The target is a Bro-N domain-containing protein from Campylobacterales.

Target sequence: MEEITLFDVNAQENVFELSSYQNGSKYWLASELAKMLEYENYKTFSKNIGKAISVCASLSIDVSDHFRPLTNSSGDYKLDRFACFLIVMNSDIKKPNVAKAQVYFAALADTIAEIRAEQIERIEIRQEVSEKINSLNSVAKNHGVDNYANFSNAGYMGMYNMGLDQLKEIKGVEKKATLFDYMGKRELAANLFRLSETEANVQNNHIFGQKNLENTAKEVGRRVRNIMIENDGIKPELLARQKHIKDVKKEIKSIEKDYKKRDKISKN

Starting nanobody, numbered sequentially along the chain: EVKLVESGGGLVQPGGSLRLSCAASGSISSFLIVGWYRQTPGKQRDLVADITRRGFTKYGDSVKGRFTISRDNTKNTVYLQMNSLKPEDTAVYYCYGIDFDDDKYWGQGTQVTVSS

The two are predicted to dock like this:
Amino acid sequence: MEEITLFDVNAQENVFELSSYQNGSKYWLASELAKMLEYENYKTFSKNIGKAISVCASLSIDVSDHFRPLTNSSGDYKLDRFACFLIVMNSDIKKPNVAKAQVYFAALADTIAEIRAEQIERIEIRQEVSEKINSLNSVAKNHGVDNYANFSNAGYMGMYNMGLDQLKEIKGVEKKATLFDYMGKRELAANLFRLSETEANVQNNHIFGQKNLENTAKEVGRRVRNIMIENDGIKPELLARQKHIKDVKKEIKSIEKDYKKRDKISKN
Amino acid sequence: EVKLVESGGGLVQPGGSLRLSCAASGSISSFLIVGWYRQTPGKQRDLVADITRRGFTKYGDSVKGRFTISRDNTKNTVYLQMNSLKPEDTAVYYCYGIDFDDDKYWGQGTQVTVSS
Repeated sequence: MEEITLFDVNAQENVFELSSYQNGSKYWLASELAKMLEYENYKTFSKNIGKAISVCASLSIDVSDHFRPLTNSSGDYKLDRFACFLIVMNSDIKKPNVAKAQVYFAALADTIAEIRAEQIERIEIRQEVSEKINSLNSVAKNHGVDNYANFSNAGYMGMYNMGLDQLKEIKGVEKKATLFDYMGKRELAANLFRLSETEANVQNNHIFGQKNLENTAKEVGRRVRNIMIENDGIKPELLARQKHIKDVKKEIKSIEKDYKKRDKISKN
Repeated sequence: EVKLVESGGGLVQPGGSLRLSCAASGSISSFLIVGWYRQTPGKQRDLVADITRRGFTKYGDSVKGRFTISRDNTKNTVYLQMNSLKPEDTAVYYCYGIDFDDDKYWGQGTQVTVSS
């Protein structure tokens, strides 16, 4: 009866791991997780989902990246591994399968330690930001920019209500460092959007001249700021700085080797 | 284009049974979730039951214990066995599916009427 393990800390492949779906990203259905954890009443289980979502909000973690509601009215979700972890930690430990799952995820977290799926996404968005900065600078050159630093700073004034040097000071980042390398996924995505919208505005409205370019960058930044504050009430300048992208890349290389070794063992 | 077609609705007396069928024109295995909603006039569609690709089921509170959902991938069909029917089960029953790309599909609906 218990020989088929749902959550085995000593096996890389167990029923939980094999029950994932893959479509662009790996996920589990909340309704299936509920059954694995011995919840017969999904409505009761959904309270644990609510607690996990509240934990994300308290930690300034973007809920929408981990808990994706299905497009039906059933209250089901596509959950990533982190979402499953948070739900399990907020579930009734008196249920034997919850207790087993809590042990499993605790052991797994120790093994995978510091790396979350969001760190990989940070790397990808960071690359897109670099490409967009180059594209925007080229457009700005063709539209009469003569001070790229002032043009860039206007965008920060709009989005953060302060210039880049002051923003680095608040974030605890050295003046010579590149601030984007310390931004989380959501902050990077917001800046990517700001840069993209500034470029489109400059091109489509035929904005020419240094002062006009600065005003455009500031106005676009201001609109992005307003959206972020309306969305969750957090000012962009108060978003916590993250580990430097280069350190994340080094950690992923180390974990990549560990996963390659683990996958080789699991296939034996 | 994938279509969902319901059948098996009709008039039944209280305490009776009906079995609804939902046939898919394509492969029902392409759906992440397939199930049934129902709607009475002037109200929102309510979940009756759904079943995941791996066979895990979920039921609305008012039908749990009386209704059973199942799927047969070889026949491309989802079934809803409705037992111990009550007048308040009277509604239009819609088959629905959600594929792996989160696209939602609805059938045309079939009327179930429970009255003496």

All structures and effects on binding described here are computed estimates that have not been tested experimentally.

What does R53A, in the nanobody's CDR2, do to the starting design? It is predicted to improve binding, and the variant becomes the reference. Arg53 lay against the target's Tyr21, which alanine only grazes. Elsewhere, binder Ile98 gains contact with target Leu70, while binder Lys58 loses its salt bridge to target Asp76. These shifts do not clearly explain the gain, but the long, charged side chain appears dispensable.

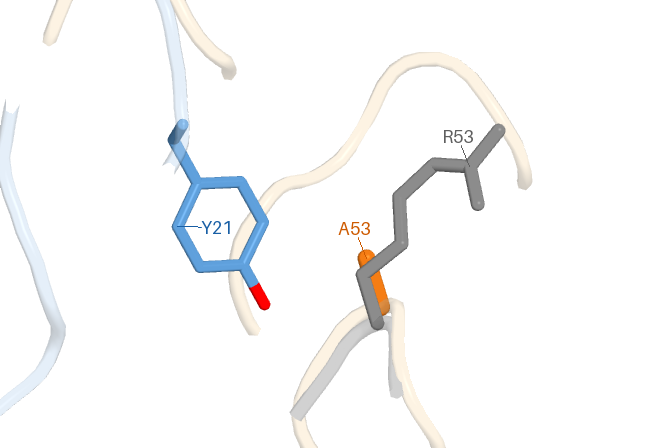
R53A beside the target's Tyr21, with the old side chain in gray, the new one in orange and target residues in blue. Each close-up shows one of several predicted models, with close polar atoms joined by dashes; the text goes by what most predictions agree on, which may be fewer bonds.

How does F56H, also in CDR2, compare with this reference? Predicted affinity is lower, so Phe56 stays. Its ring rests against Glu32 and Lys35 in a target helix, residues whose charged tips sit on nonpolar stems. Histidine is smaller and more polar, and may cover those stems less well. That is an inference, since the model cannot place this variant reliably.

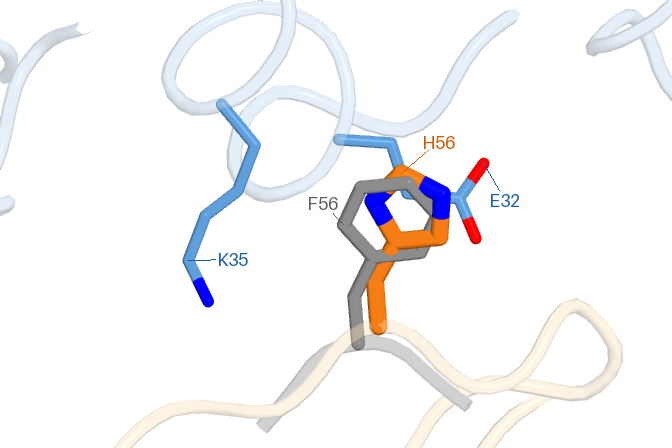
F56H with the target's Glu32 and Lys35.

What happens when R54G removes a neighboring CDR2 side chain? The variant is less likely to bind, by the model, and is set aside. Arg54 hydrogen-bonds to the target's Tyr21 and to the backbone of Leu18, Ser19 and Ser20, and forms a salt bridge with Glu32. Glycine retains only a hydrogen bond from its own backbone to Tyr21, and the binder's Ile33 and Lys58 also lose contacts. This part of the target seems to need a polar side chain.

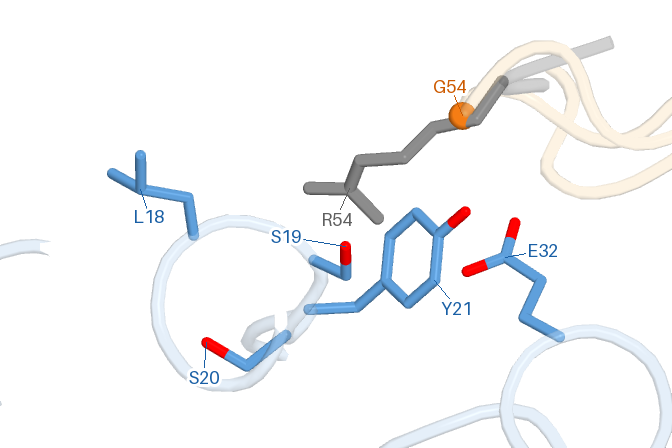
R54G with the target's Leu18, Ser19, Ser20, Tyr21 and Glu32.

Where does F56N leave the design? Its predicted affinity is far lower, and the reference stands. No dependable pose emerges, so the new contacts are unknown. Asparagine is small, polar and has no ring, which plausibly makes it a poorer substitute than histidine for the surface that Phe56 lays against target Glu32 and Lys35.

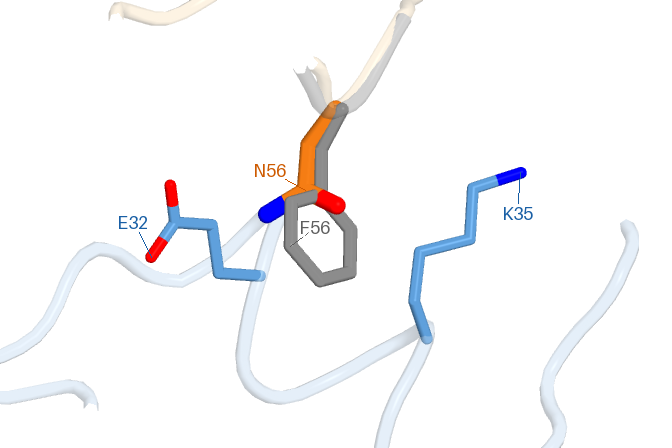
F56N, overlaid on the reference pose, with the target's Glu32 and Lys35.

What is the effect of K58Y, further along CDR2? Predicted binding is essentially unchanged, and the mutation is not kept. Lys58 touches the target's Ser31 and Tyr42 and hydrogen-bonds to the backbone of Ser74. Tyrosine gives up that bond but lies against Tyr42 and Ser74. Other contacts come and go: binder Lys104 gains a hydrogen bond to the backbone of target Thr71, while binder Arg54 loses one to target Tyr21. The gains and losses may simply cancel.

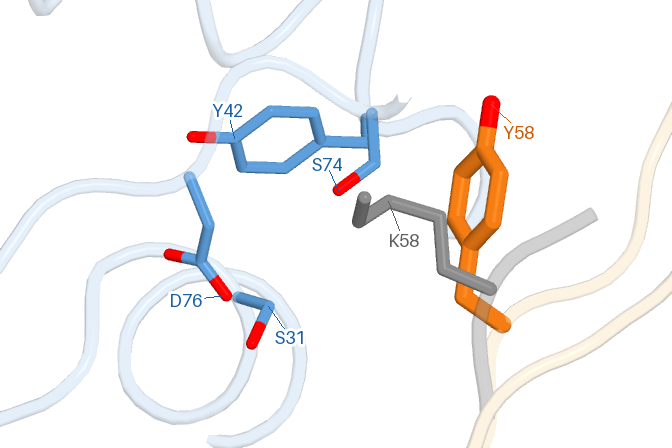
K58Y with the target's Ser31, Tyr42, Ser74 and Asp76.

And K58H, which puts a smaller ring at the same position? By the model, this variant is about as likely to bind as the reference, which keeps Lys58. Histidine only brushes the target's Tyr42 and Ser74, while binder Phe100 gains a backbone hydrogen bond to target Lys78. With lysine, tyrosine and histidine faring alike, position 58 probably contributes little.

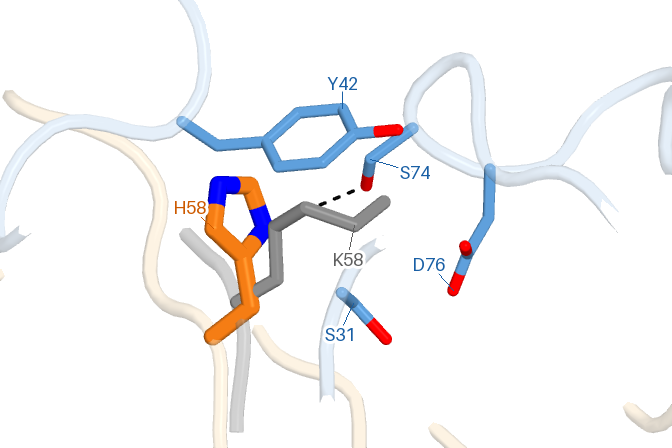
K58H with the target's Ser31, Tyr42, Ser74 and Asp76.

How does the design respond to R54N in CDR2? Predicted affinity is higher, and R53A/R54N becomes the reference. Asparagine hydrogen-bonds to the target's Ser19 backbone, Tyr21 and Glu32, and its own backbone also bonds to Tyr21. Arginine's salt bridge and its bonds to Leu18 and Ser20 are gone, as are some contacts of binder Ile33 and Lys58. A short amide can both donate and accept hydrogen bonds, and it may satisfy this site with less flexibility to give up than arginine.

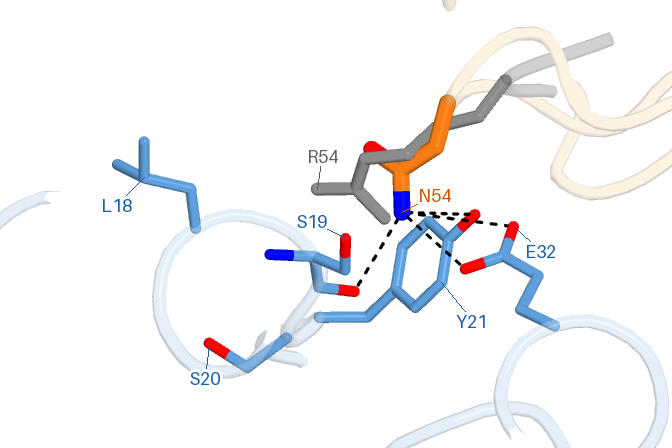
R54N with the target's Leu18, Ser19, Ser20, Tyr21 and Glu32.

What follows when N54M replaces that amide with methionine? The mutation is predicted to impair binding severely, so Asn54 remains. Methionine still nestles against the target's Ser19, Tyr21 and Glu32, but the hydrogen bonds at this position vanish. Filling the space is apparently not enough, perhaps because it covers polar groups without giving them partners.

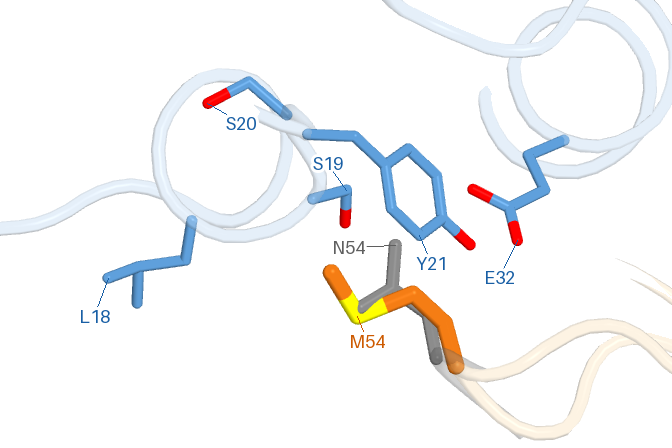
N54M with the target's Leu18, Ser19, Ser20, Tyr21 and Glu32.

Over in CDR3, what does D102M do? It makes the nanobody much less likely to bind, by the model, and is dropped. Asp102 forms a salt bridge with Lys78 on a target strand. Methionine touches Lys78 and Leu70 but cannot pair with the positive charge. Hydrogen bonds from binder Tyr37 and Lys58 to the nearby target loop also shift, though the lost salt bridge is the likeliest cause.

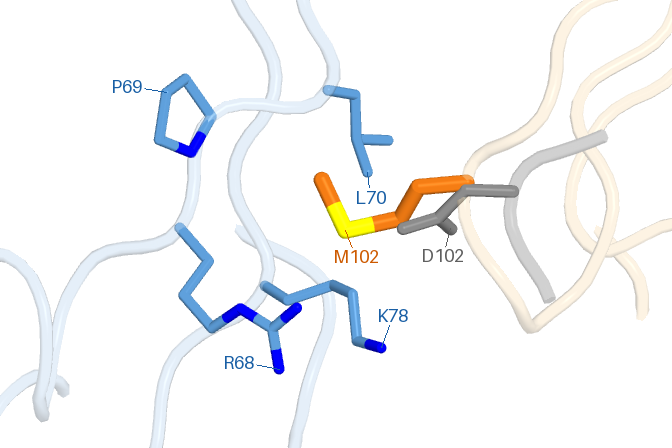
D102M with the target's Arg68, Pro69, Leu70 and Lys78.

Back in CDR2, how does N54A fare? Predicted affinity falls sharply, and the reference is unchanged. Alanine keeps the backbone hydrogen bond to the target's Tyr21 and touches Ser19 and Tyr21, but it loses the amide's bonds to those residues and to Glu32. Glycine, methionine and alanine differ in size yet all lack a polar group, which points to side-chain hydrogen bonding as the requirement here.

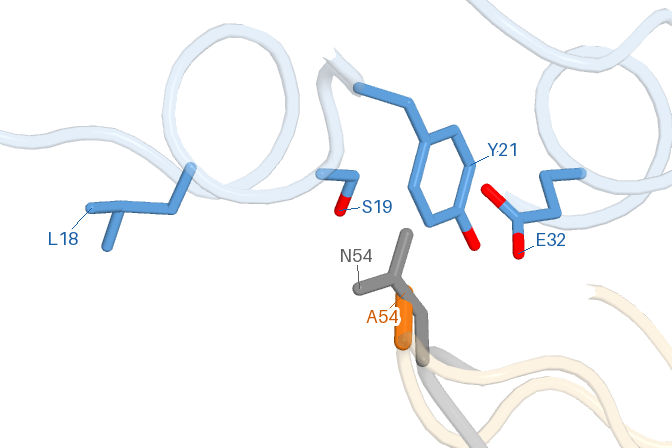
N54A with the target's Leu18, Ser19, Tyr21 and Glu32.

What about D102L, a branched side chain in CDR3? Binding is predicted to be much weaker, so Asp102 is retained. The model finds no trustworthy pose from which to read contacts. Leucine resembles aspartate in shape but has no charge, so this result, like that of methionine, suggests that the target's Lys78 needs an acidic partner.

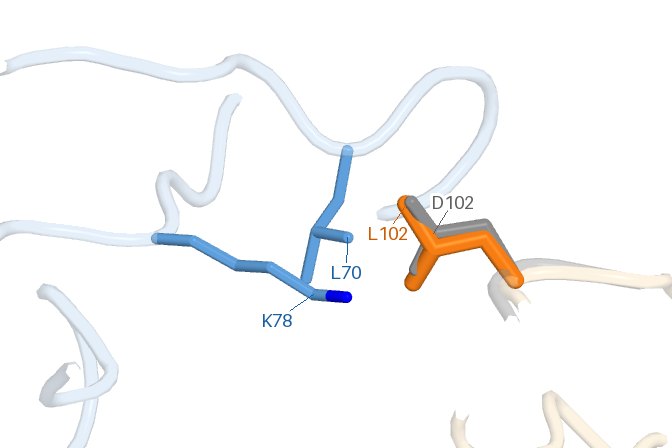
D102L, overlaid on the reference pose, with the target's Leu70 and Lys78.

Does I98L, which moves a side-chain branch in CDR3, make a difference? It is predicted to improve binding, making R53A/R54N/I98L the reference. Ile98 has no consistent target contact in the preceding reference, whereas leucine settles against the target's Leu70. Binder Tyr96 gains a hydrogen bond to target Asn72 as binder Tyr37 loses one, and binder Asp102 now touches target Thr71. Branching further from the backbone may help leucine reach its hydrophobic partner and seat CDR3 against this loop.

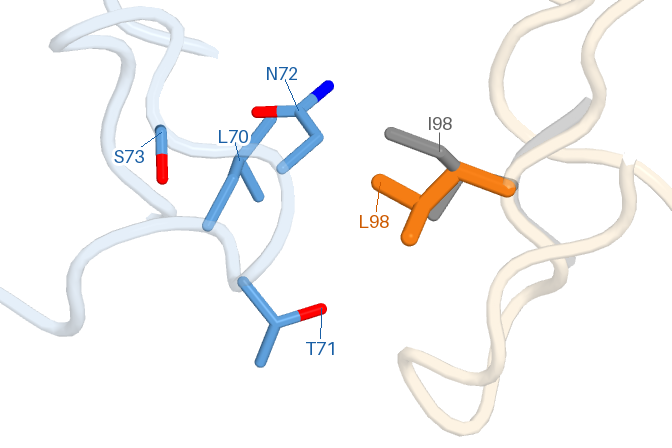
I98L with the target's Leu70, Thr71, Asn72 and Ser73.

What does S30R bring to CDR1? Predicted affinity stays about level, and the mutation is not carried forward. Neither serine nor arginine makes a lasting contact with the target, so the added length and charge appear to have nothing to act on.

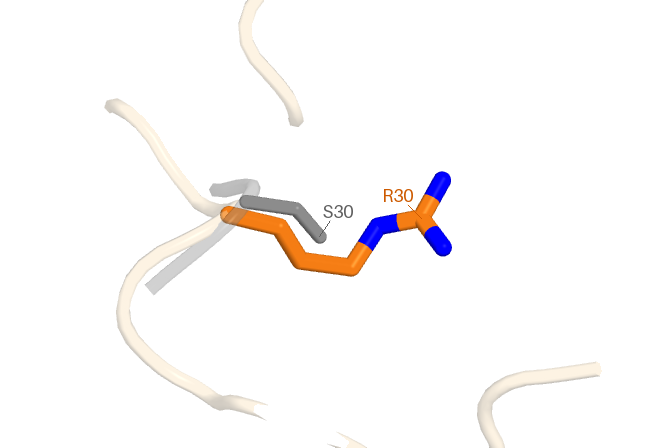
S30R, with no target residue close enough to be drawn.

How does F56R in CDR2 measure up? The variant is far less likely to bind, by the model, and Phe56 stays. In the reference, the ring lies against the target's Glu32, Lys35 and Met36. Arginine could in principle pair with Glu32, but it would also bring positive charge near Lys35 and remove the nonpolar ring. With no reliable pose this remains an inference, though histidine and asparagine point to the same preference for a nonpolar surface.

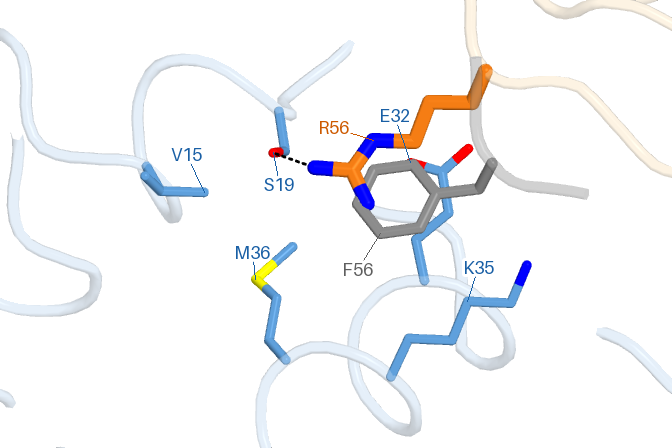
F56R with the target's Val15, Ser19, Glu32, Lys35 and Met36.

The best design overall is R53A/R54N/I98L. Its predicted binding is far better than that of the starting nanobody, and its modeled interface is moderately confident.

Final sequence: EVKLVESGGGLVQPGGSLRLSCAASGSISSFLIVGWYRQTPGKQRDLVADITANGFTKYGDSVKGRFTISRDNTKNTVYLQMNSLKPEDTAVYYCYGLDFDDDKYWGQGTQVTVSS

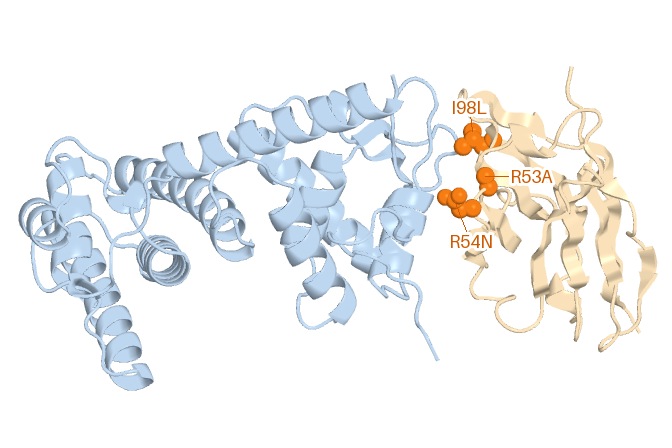
The whole final complex, with the target in pale blue, the binder in pale orange and the side chains that differ from the start as orange spheres.

For this target, the predictions favor an interface carried by CDR2 and CDR3. Binder position 54 does best with a compact hydrogen-bonding side chain, asparagine, facing target Ser19, Tyr21 and Glu32. Position 56 favors phenylalanine against target Glu32, Lys35 and Met36. Position 102 favors an acid opposite target Lys78, and position 98 a leucine against target Leu70. Alanine is preferred to arginine at 53, while positions 30 and 58 are indifferent to the mutations tried. Binder Leu32, Thr52, Phe100, Asp101 and Lys104 also contact the target, but their preferences are untested.

The predictions argue against glycine or nonpolar side chains at 54, polar or charged replacements for the ring at 56, and hydrophobic replacements for the acid at 102.